# A nanobody against a Myroides winged helix-turn-helix regulator

An arginine stood on a helix of our target, with a glutamate beside it and leucine and valine side chains a little further along. That target was a winged helix-turn-helix transcriptional regulator from Myroides, and our question was what a nanobody needed in order to suit it.

The target had this sequence: MAKSDEKTTKCPAEELLKTLGGKWKVHIIHITEEEPKRFRDYMRLLEGANKQSVSVALKELEEDGFLIKSVIKERPLHIEYSLTERAKLVIPVLDNLYNALQVT

The nanobody started as: QVQLVESGGGLVQAGGSLRLSCAASGSTSSIFIMGWYRQAPGKERELVAAIGIAIGSTYYADSVKGRFTISRDNAKNTVYLQMNSLKPEDTAVYYCAALLSPLLPLYWGQGTQVTVSS

Computed backbone of the complex, before any changes:
Amino acid sequence: MAKSDEKTTKCPAEELLKTLGGKWKVHIIHITEEEPKRFRDYMRLLEGANKQSVSVALKELEEDGFLIKSVIKERPLHIEYSLTERAKLVIPVLDNLYNALQVT
Amino acid sequence: QVQLVESGGGLVQAGGSLRLSCAASGSTSSIFIMGWYRQAPGKERELVAAIGIAIGSTYYADSVKGRFTISRDNAKNTVYLQMNSLKPEDTAVYYCAALLSPLLPLYWGQGTQVTVSS
């Protein structure tokens, strides 16, 4: 399903903020920046998060093309999440946006 | 639909410089972000530098900060990567990538080889 034929006046930055504006999503991306992470790493690092909200955020990030869910071993089951190439490109833009908002 | 063509790669001595170019064609007015990735043999592809097309904000990987500069020429729909003080560790195929929308896959060029001899 290609959106390349549909010209839109939407600001890409606004689209990006709406896509990543859900609970935990930006923080999950930053946590995953240095190396792949397991679900338990997110639970440890996201203060105040519950399993359901983190599970939903991870699923949505995977569906939207920002995370890759990889089965490393099946016995015992070992699943890791890593950033897609798209997410790696997007992070610098998010960091610049946050820096701009902090200046005032 | 966007097509990306890299050029400017080659063989260079350590300490030397190269300038890579990535020319975009097609529906280029929609390009949001462009970036350079690289992949050395046996290693994962890594983001090297990125630039926001409208705002001009830039990003650099720690391994290239101070040595590489990304820039843009919007009139030519071209992004450049100036690579200075090159090291053998910079040897890789360099790929240009473009993002048109956060929800669309990246567009990729075919890559250009950079080889830095010691």

All structures and effects here were computed, not measured, with each outcome drawn from a comparison of predicted interfaces. Every variant was built on the best design so far, which I call the working design. Numbering ran sequentially along each chain, without an antibody scheme.

## The binder's CDR1 and CDR2 loops

We began with T to H at position 58, in CDR2. The starting nanobody could not be placed reliably on the target, so the threonine had no contacts to describe. In predicted binding, the change left the binder about on par with the working design. Its placement remained uncertain, and the histidine was not kept.

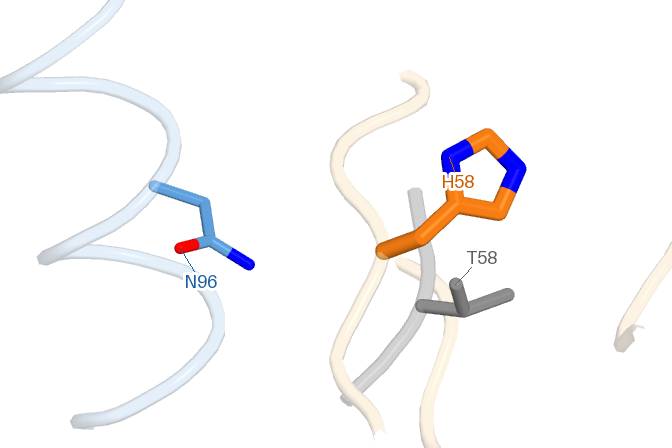
T to H at position 58, with the old side chain in gray, the new one in orange and target N96 in blue. Dashes in these pictures mark polar contacts in a single prediction; some don't hold up in repeat predictions, and the text doesn't count them.

Next came I to L at position 33, in CDR1, together with Y to L at position 59, in CDR2. Neither original residue had a dependable partner. The pair yielded a binder expected to grip the target less firmly than the working design. There was still no trustworthy pose to explain why, and both changes were dropped.

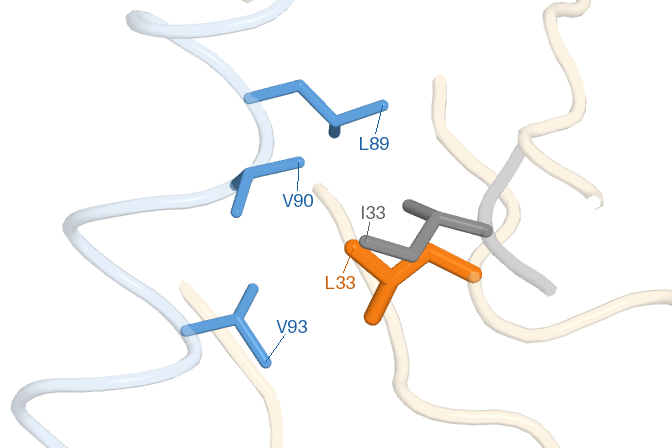
I to L at position 33, with target L89, V90 and V93.

Then came T to P at position 58, again replacing a threonine with no assignable contacts. The predicted grip was thereby tightened, and this became the working design. The proline made no consistent contact with the target. Since proline restricts the backbone in a way that threonine and histidine do not, it may have helped by shaping the loop.

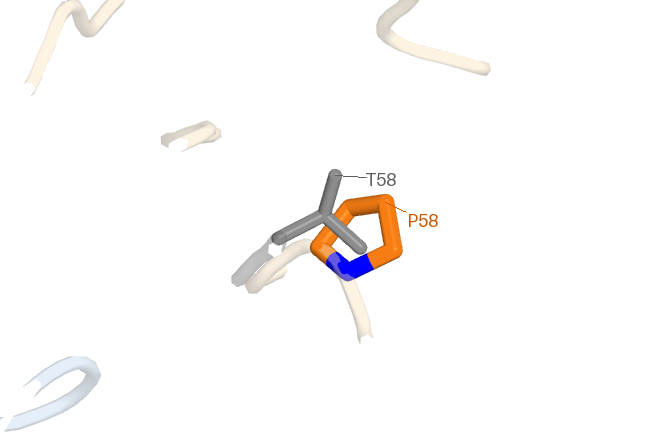
T to P at position 58, with no target residue near enough to be drawn.

## Around target E15 and V93

In CDR3, the next variant changed S to R at position 101, where the serine had formed a hydrogen bond with target E15. Tighter binding was computed, and the arginine was carried forward. It formed a salt bridge with that glutamate. Meanwhile, binder F32 gained contact with target L16, and binder L103 lost contact with target E15. A long, positive side chain plausibly suited this acidic spot better than a short, neutral one.

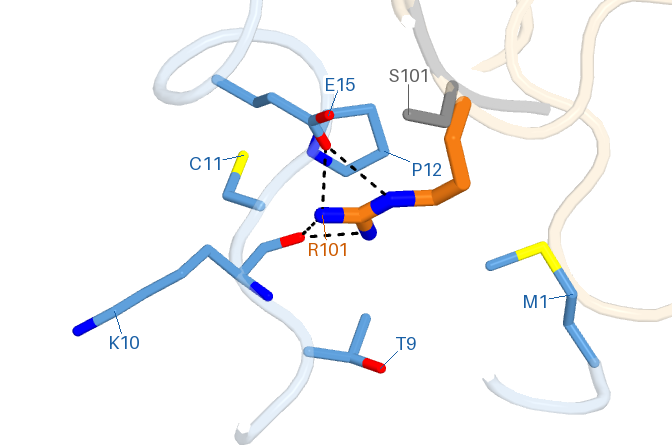
S to R at position 101, with target K10, C11, P12 and E15.

I to T at position 33 was then paired with P to S at position 102. The isoleucine had rested against target L89, V90 and V93. The proline had lain against target P12, E15 and L16, with a backbone hydrogen bond to target R86. Together the changes greatly weakened predicted binding and were discarded. The nanobody could no longer be placed with confidence. Small polar residues probably covered these largely nonpolar surfaces poorly, though neither change could be blamed alone.

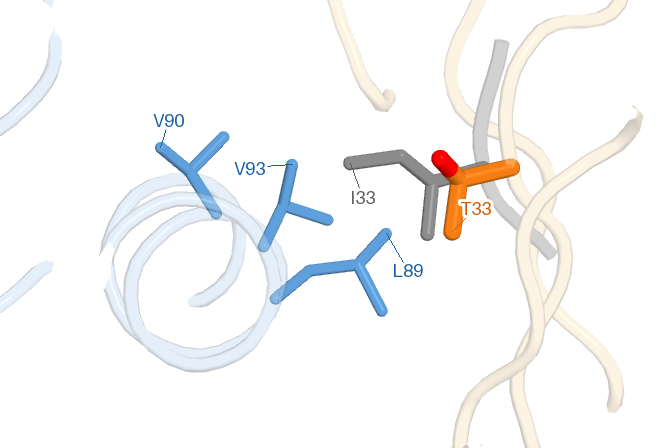
I to T at position 33, laid onto the earlier design's pose, with target L89, V90 and V93.

Another pair followed: L to D at position 100 and R to M at position 101. The leucine had only grazed target P12, while the arginine had held its salt bridge to target E15. Following these changes, the binder was predicted to bind more weakly, and neither was kept. The aspartate also just brushed target P12, the methionine leaned on target K10, P12 and E15, and binder L99 lost contact with target R86. The cost may have come from losing the salt bridge, from adding an acid nearby, or from both.

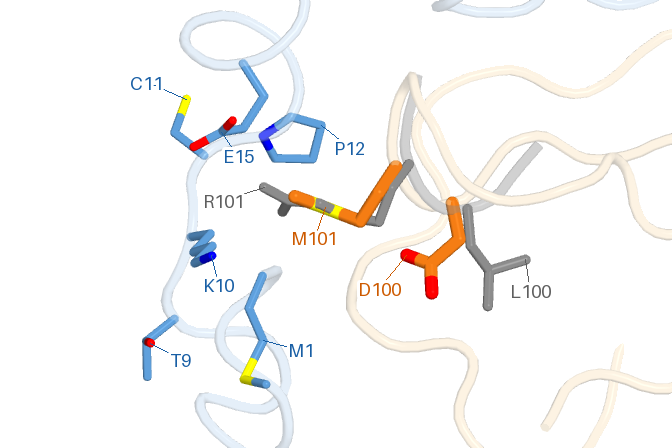
L to D at position 100 and R to M at position 101, with target K10, P12 and E15.

Back in CDR2 came G to E at position 52, where the glycine had lacked any lasting contact. For predicted binding, this made the variant superior to the working design, which it replaced. The glutamate settled against target V93, and binder F32 now reached that valine too, although binder S57 lost a backbone hydrogen bond to target N96. The glutamate's methylene groups may have filled space beside the valine while its charged tip stayed in water.

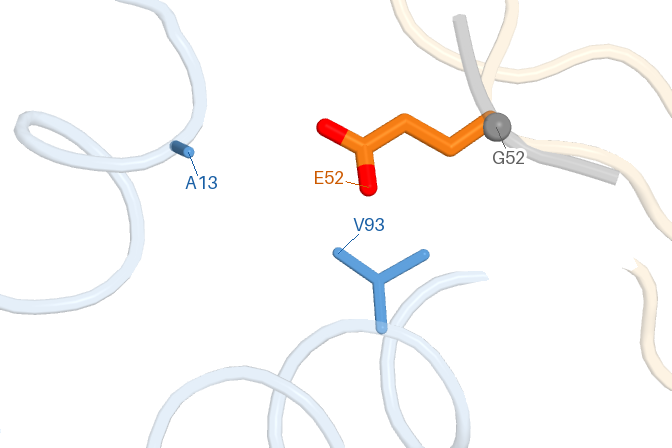
G to E at position 52, with target A13 and V93.

## CDR3 and the neighbouring loops

The next change was L to D at position 106, whose leucine had lain against target E85 and R86. It yielded a binder modelled to grip far less firmly, so the leucine stayed. No reliable pose remained. Aspartate presumably removed a nonpolar cover from those side chains while bringing a negative charge close to the target's glutamate.

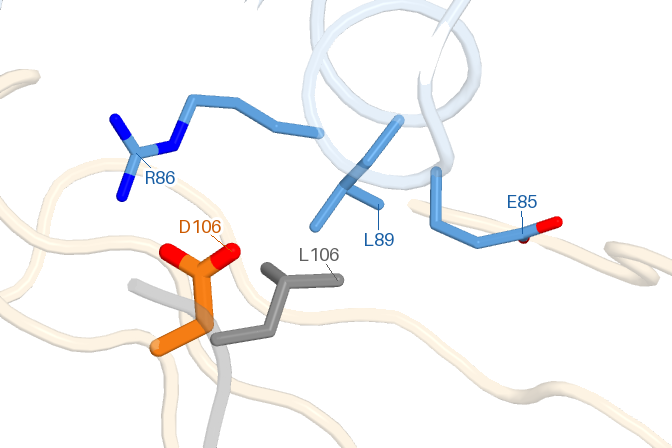
L to D at position 106, with target E85, R86 and L89.

F to W at position 32 arrived with S to K at position 57. The phenylalanine had touched target P12, A13, L16 and V93, and the serine had made a hydrogen bond to target N96. The computed grip was thereby tightened, and both changes entered the working design. The tryptophan retained target P12, A13 and L16 but not V93, and the lysine only skimmed target N96. Elsewhere, binder R45 gained a backbone hydrogen bond to target K88, and binder Y59 came against target V93 and N96. The nanobody may have seated itself better overall, but the two contributions could not be separated.

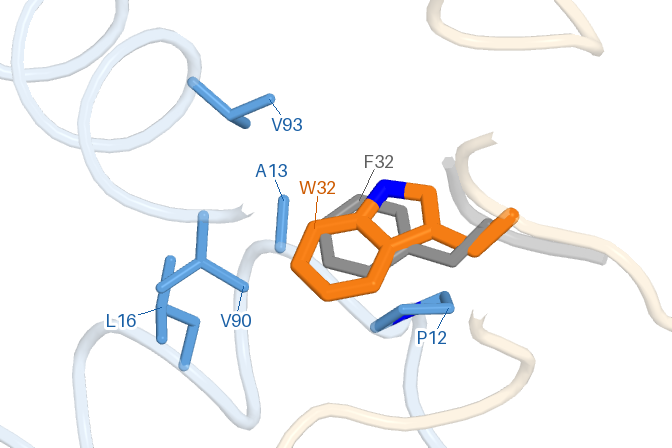
F to W at position 32, with target P12, A13, L16, V90 and V93.

Then came R to E at position 101. By now the arginine had a hydrogen bond to the backbone of target K10 and contact with target P12, alongside its salt bridge to target E15. Weaker binding was computed, and the arginine remained. The new glutamate sat close to target E15, so repulsion had probably replaced attraction.

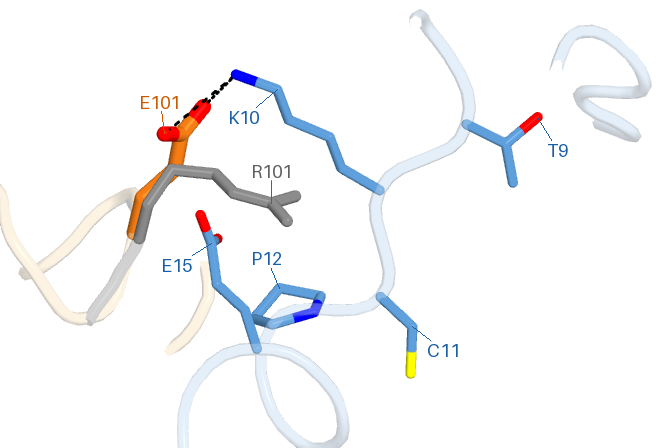
R to E at position 101, with target K10, C11, P12 and E15.

The following variant combined E to Y at position 52 with R to W at position 101. The glutamate had touched target V93, and the arginine had engaged target K10, P12 and E15. These changes sharply weakened predicted binding and were set aside. With no dependable pose, the cause stayed open: either ring might have been too bulky, and tryptophan could not supply the salt bridge.

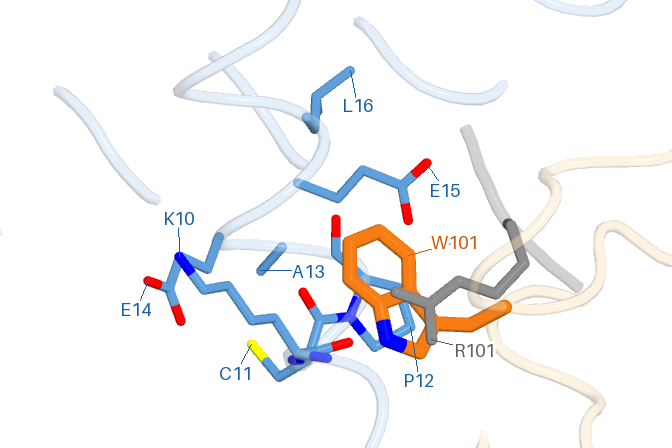
R to W at position 101, laid onto the earlier design's pose, with target residues K10 through L16.

Further along CDR3 came L to R at position 103. The leucine had nestled against target T19, D64 and F66, with a backbone hydrogen bond to target R86. Following the change, the binder was expected to bind about as strongly as before, and the working design kept its leucine. The arginine still touched target T19 and formed a salt bridge with target D64. However, the contact with target F66 was gone, as were the backbone hydrogen bonds from binder positions 102 and 103 to target R86. The gain and the losses apparently cancelled.

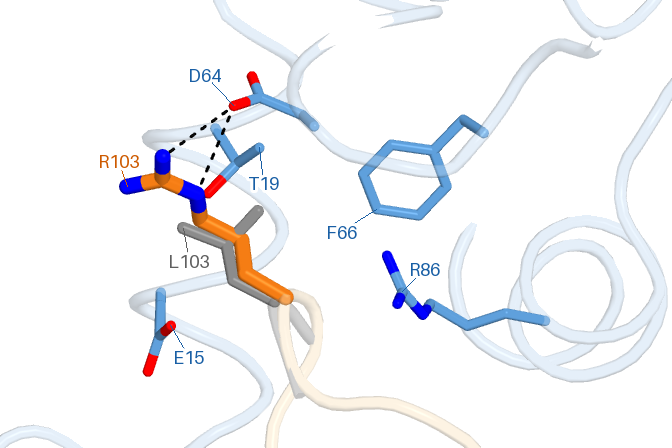
L to R at position 103, with target E15, T19, D64, F66 and R86.

Next was R to N at position 101, again replacing the arginine that met target K10, P12 and E15. In predicted binding, this made the variant inferior to the working design, and it was dropped. Asparagine formed a hydrogen bond with target E15 but did not retain the other contacts, and binder L103 lost its backbone hydrogen bond to target R86. As with the original serine, a neutral hydrogen bond seemed a poor substitute for arginine's charge and reach.

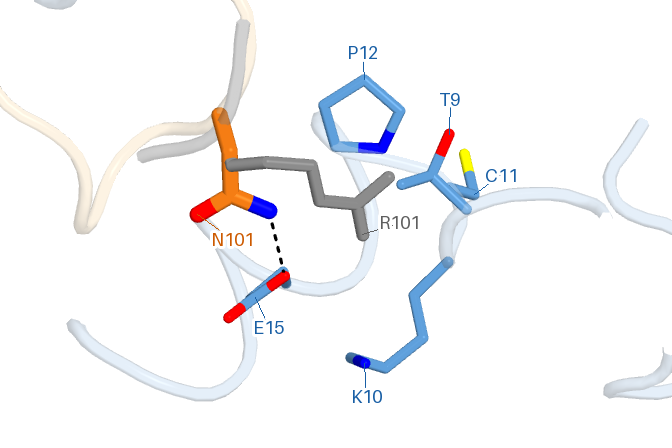
R to N at position 101, with target K10, C11, P12 and E15.

## The target surface from R86 to N96

In CDR2, E to I at position 52 replaced the glutamate lying against target V93. This yielded a binder predicted to grip much less firmly, and the glutamate was retained. Isoleucine touched the same valine, but other contacts shifted. Binder W32 exchanged target A13 for V93, binder Y59 lost target V93, and binder R45 lost its backbone hydrogen bond to target K88. Binder L103 gained contact and a backbone hydrogen bond with target E15. The local contact did not explain the result; perhaps a branched side chain disturbed the seating where a flexible one had fitted.

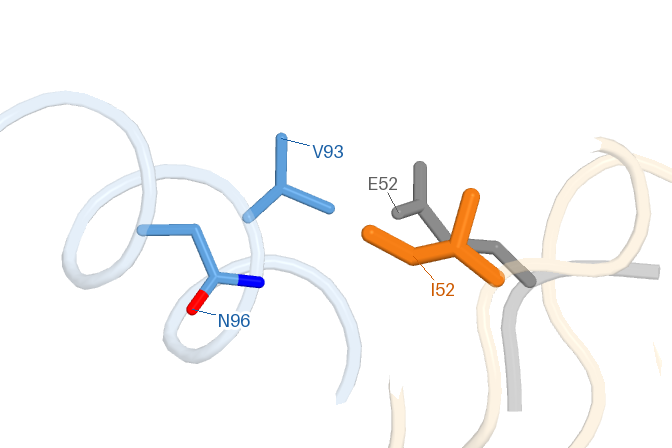
E to I at position 52, with target V93 and N96.

Then came Y to R at position 59, where the tyrosine had spread across target P92, V93 and N96. The modelled grip was thereby greatly loosened, and the tyrosine stayed. Of those partners, arginine kept only P92, while adding a salt bridge to target D95. Binder I33 lost target V93, binder W32 gained it, and binder K57 came against target N96. The new charge pair apparently could not replace a broad ring lying on the helix.

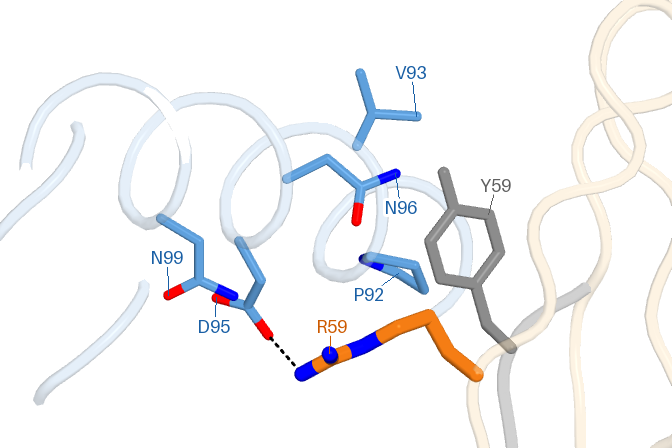
Y to R at position 59, with target P92, V93, D95 and N96.

In CDR3, L to F at position 104 changed a residue whose contact had been a backbone hydrogen bond to target R86. Far weaker binding was computed, and the change was rejected. The nanobody no longer had a reliable placement. A backbone contact alone did not explain this sensitivity, although the larger, rigid ring may have distorted the loop.

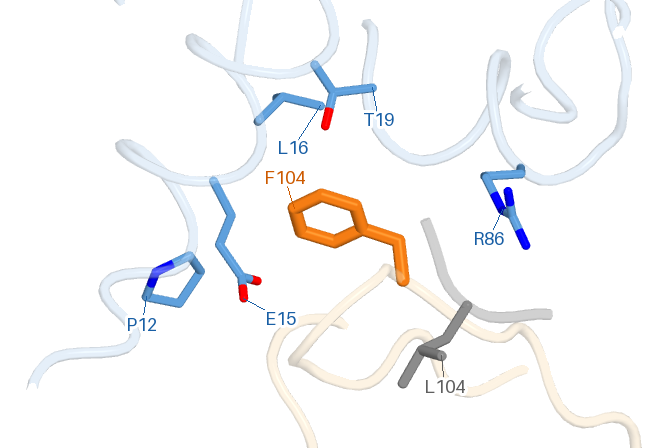
L to F at position 104, with target P12, E15, L16, T19 and R86.

## The whole interface

The best design overall carried F to W at position 32, G to E at position 52, S to K at position 57, T to P at position 58 and S to R at position 101. It was predicted to bind far better than the start, and its interface was modelled with confidence.

Its sequence was: QVQLVESGGGLVQAGGSLRLSCAASGSTSSIWIMGWYRQAPGKERELVAAIEIAIGKPYYADSVKGRFTISRDNAKNTVYLQMNSLKPEDTAVYYCAALLRPLLPLYWGQGTQVTVSS

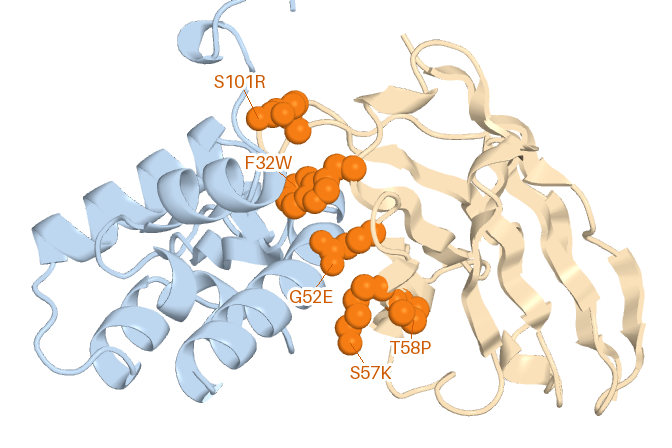
The final complex, with the target in pale blue, the binder in pale orange and the side chains that differ from the start as orange spheres.

So what did this target want? Around target R86, the predictions favored a nonpolar CDR3: binder L99 and L106 lay against the arginine, while binder P102, L103 and L104 held it through backbone hydrogen bonds. Opposite target E15, they favored a long, positive side chain, the arginine at position 101. The binder's framework residues Y37, R45, L47 and W108 added contacts along target E85, K88 and L89, though they were never varied.

On the nonpolar patches, the favored design placed binder W32 over target P12, A13 and L16, binder I33 against target L89 and V93, and the ring of binder Y59 across target P92, V93 and N96. Glutamate was preferred at position 52, and proline at position 58 despite having no consistent contact.

The predictions argued against an acid at position 101 or 106, a short neutral residue at 101, isoleucine at 52 and phenylalanine at 104. They also gave no reward for a salt bridge bought with existing contacts, a trade that roughly broke even at position 103 and cost a great deal at position 59.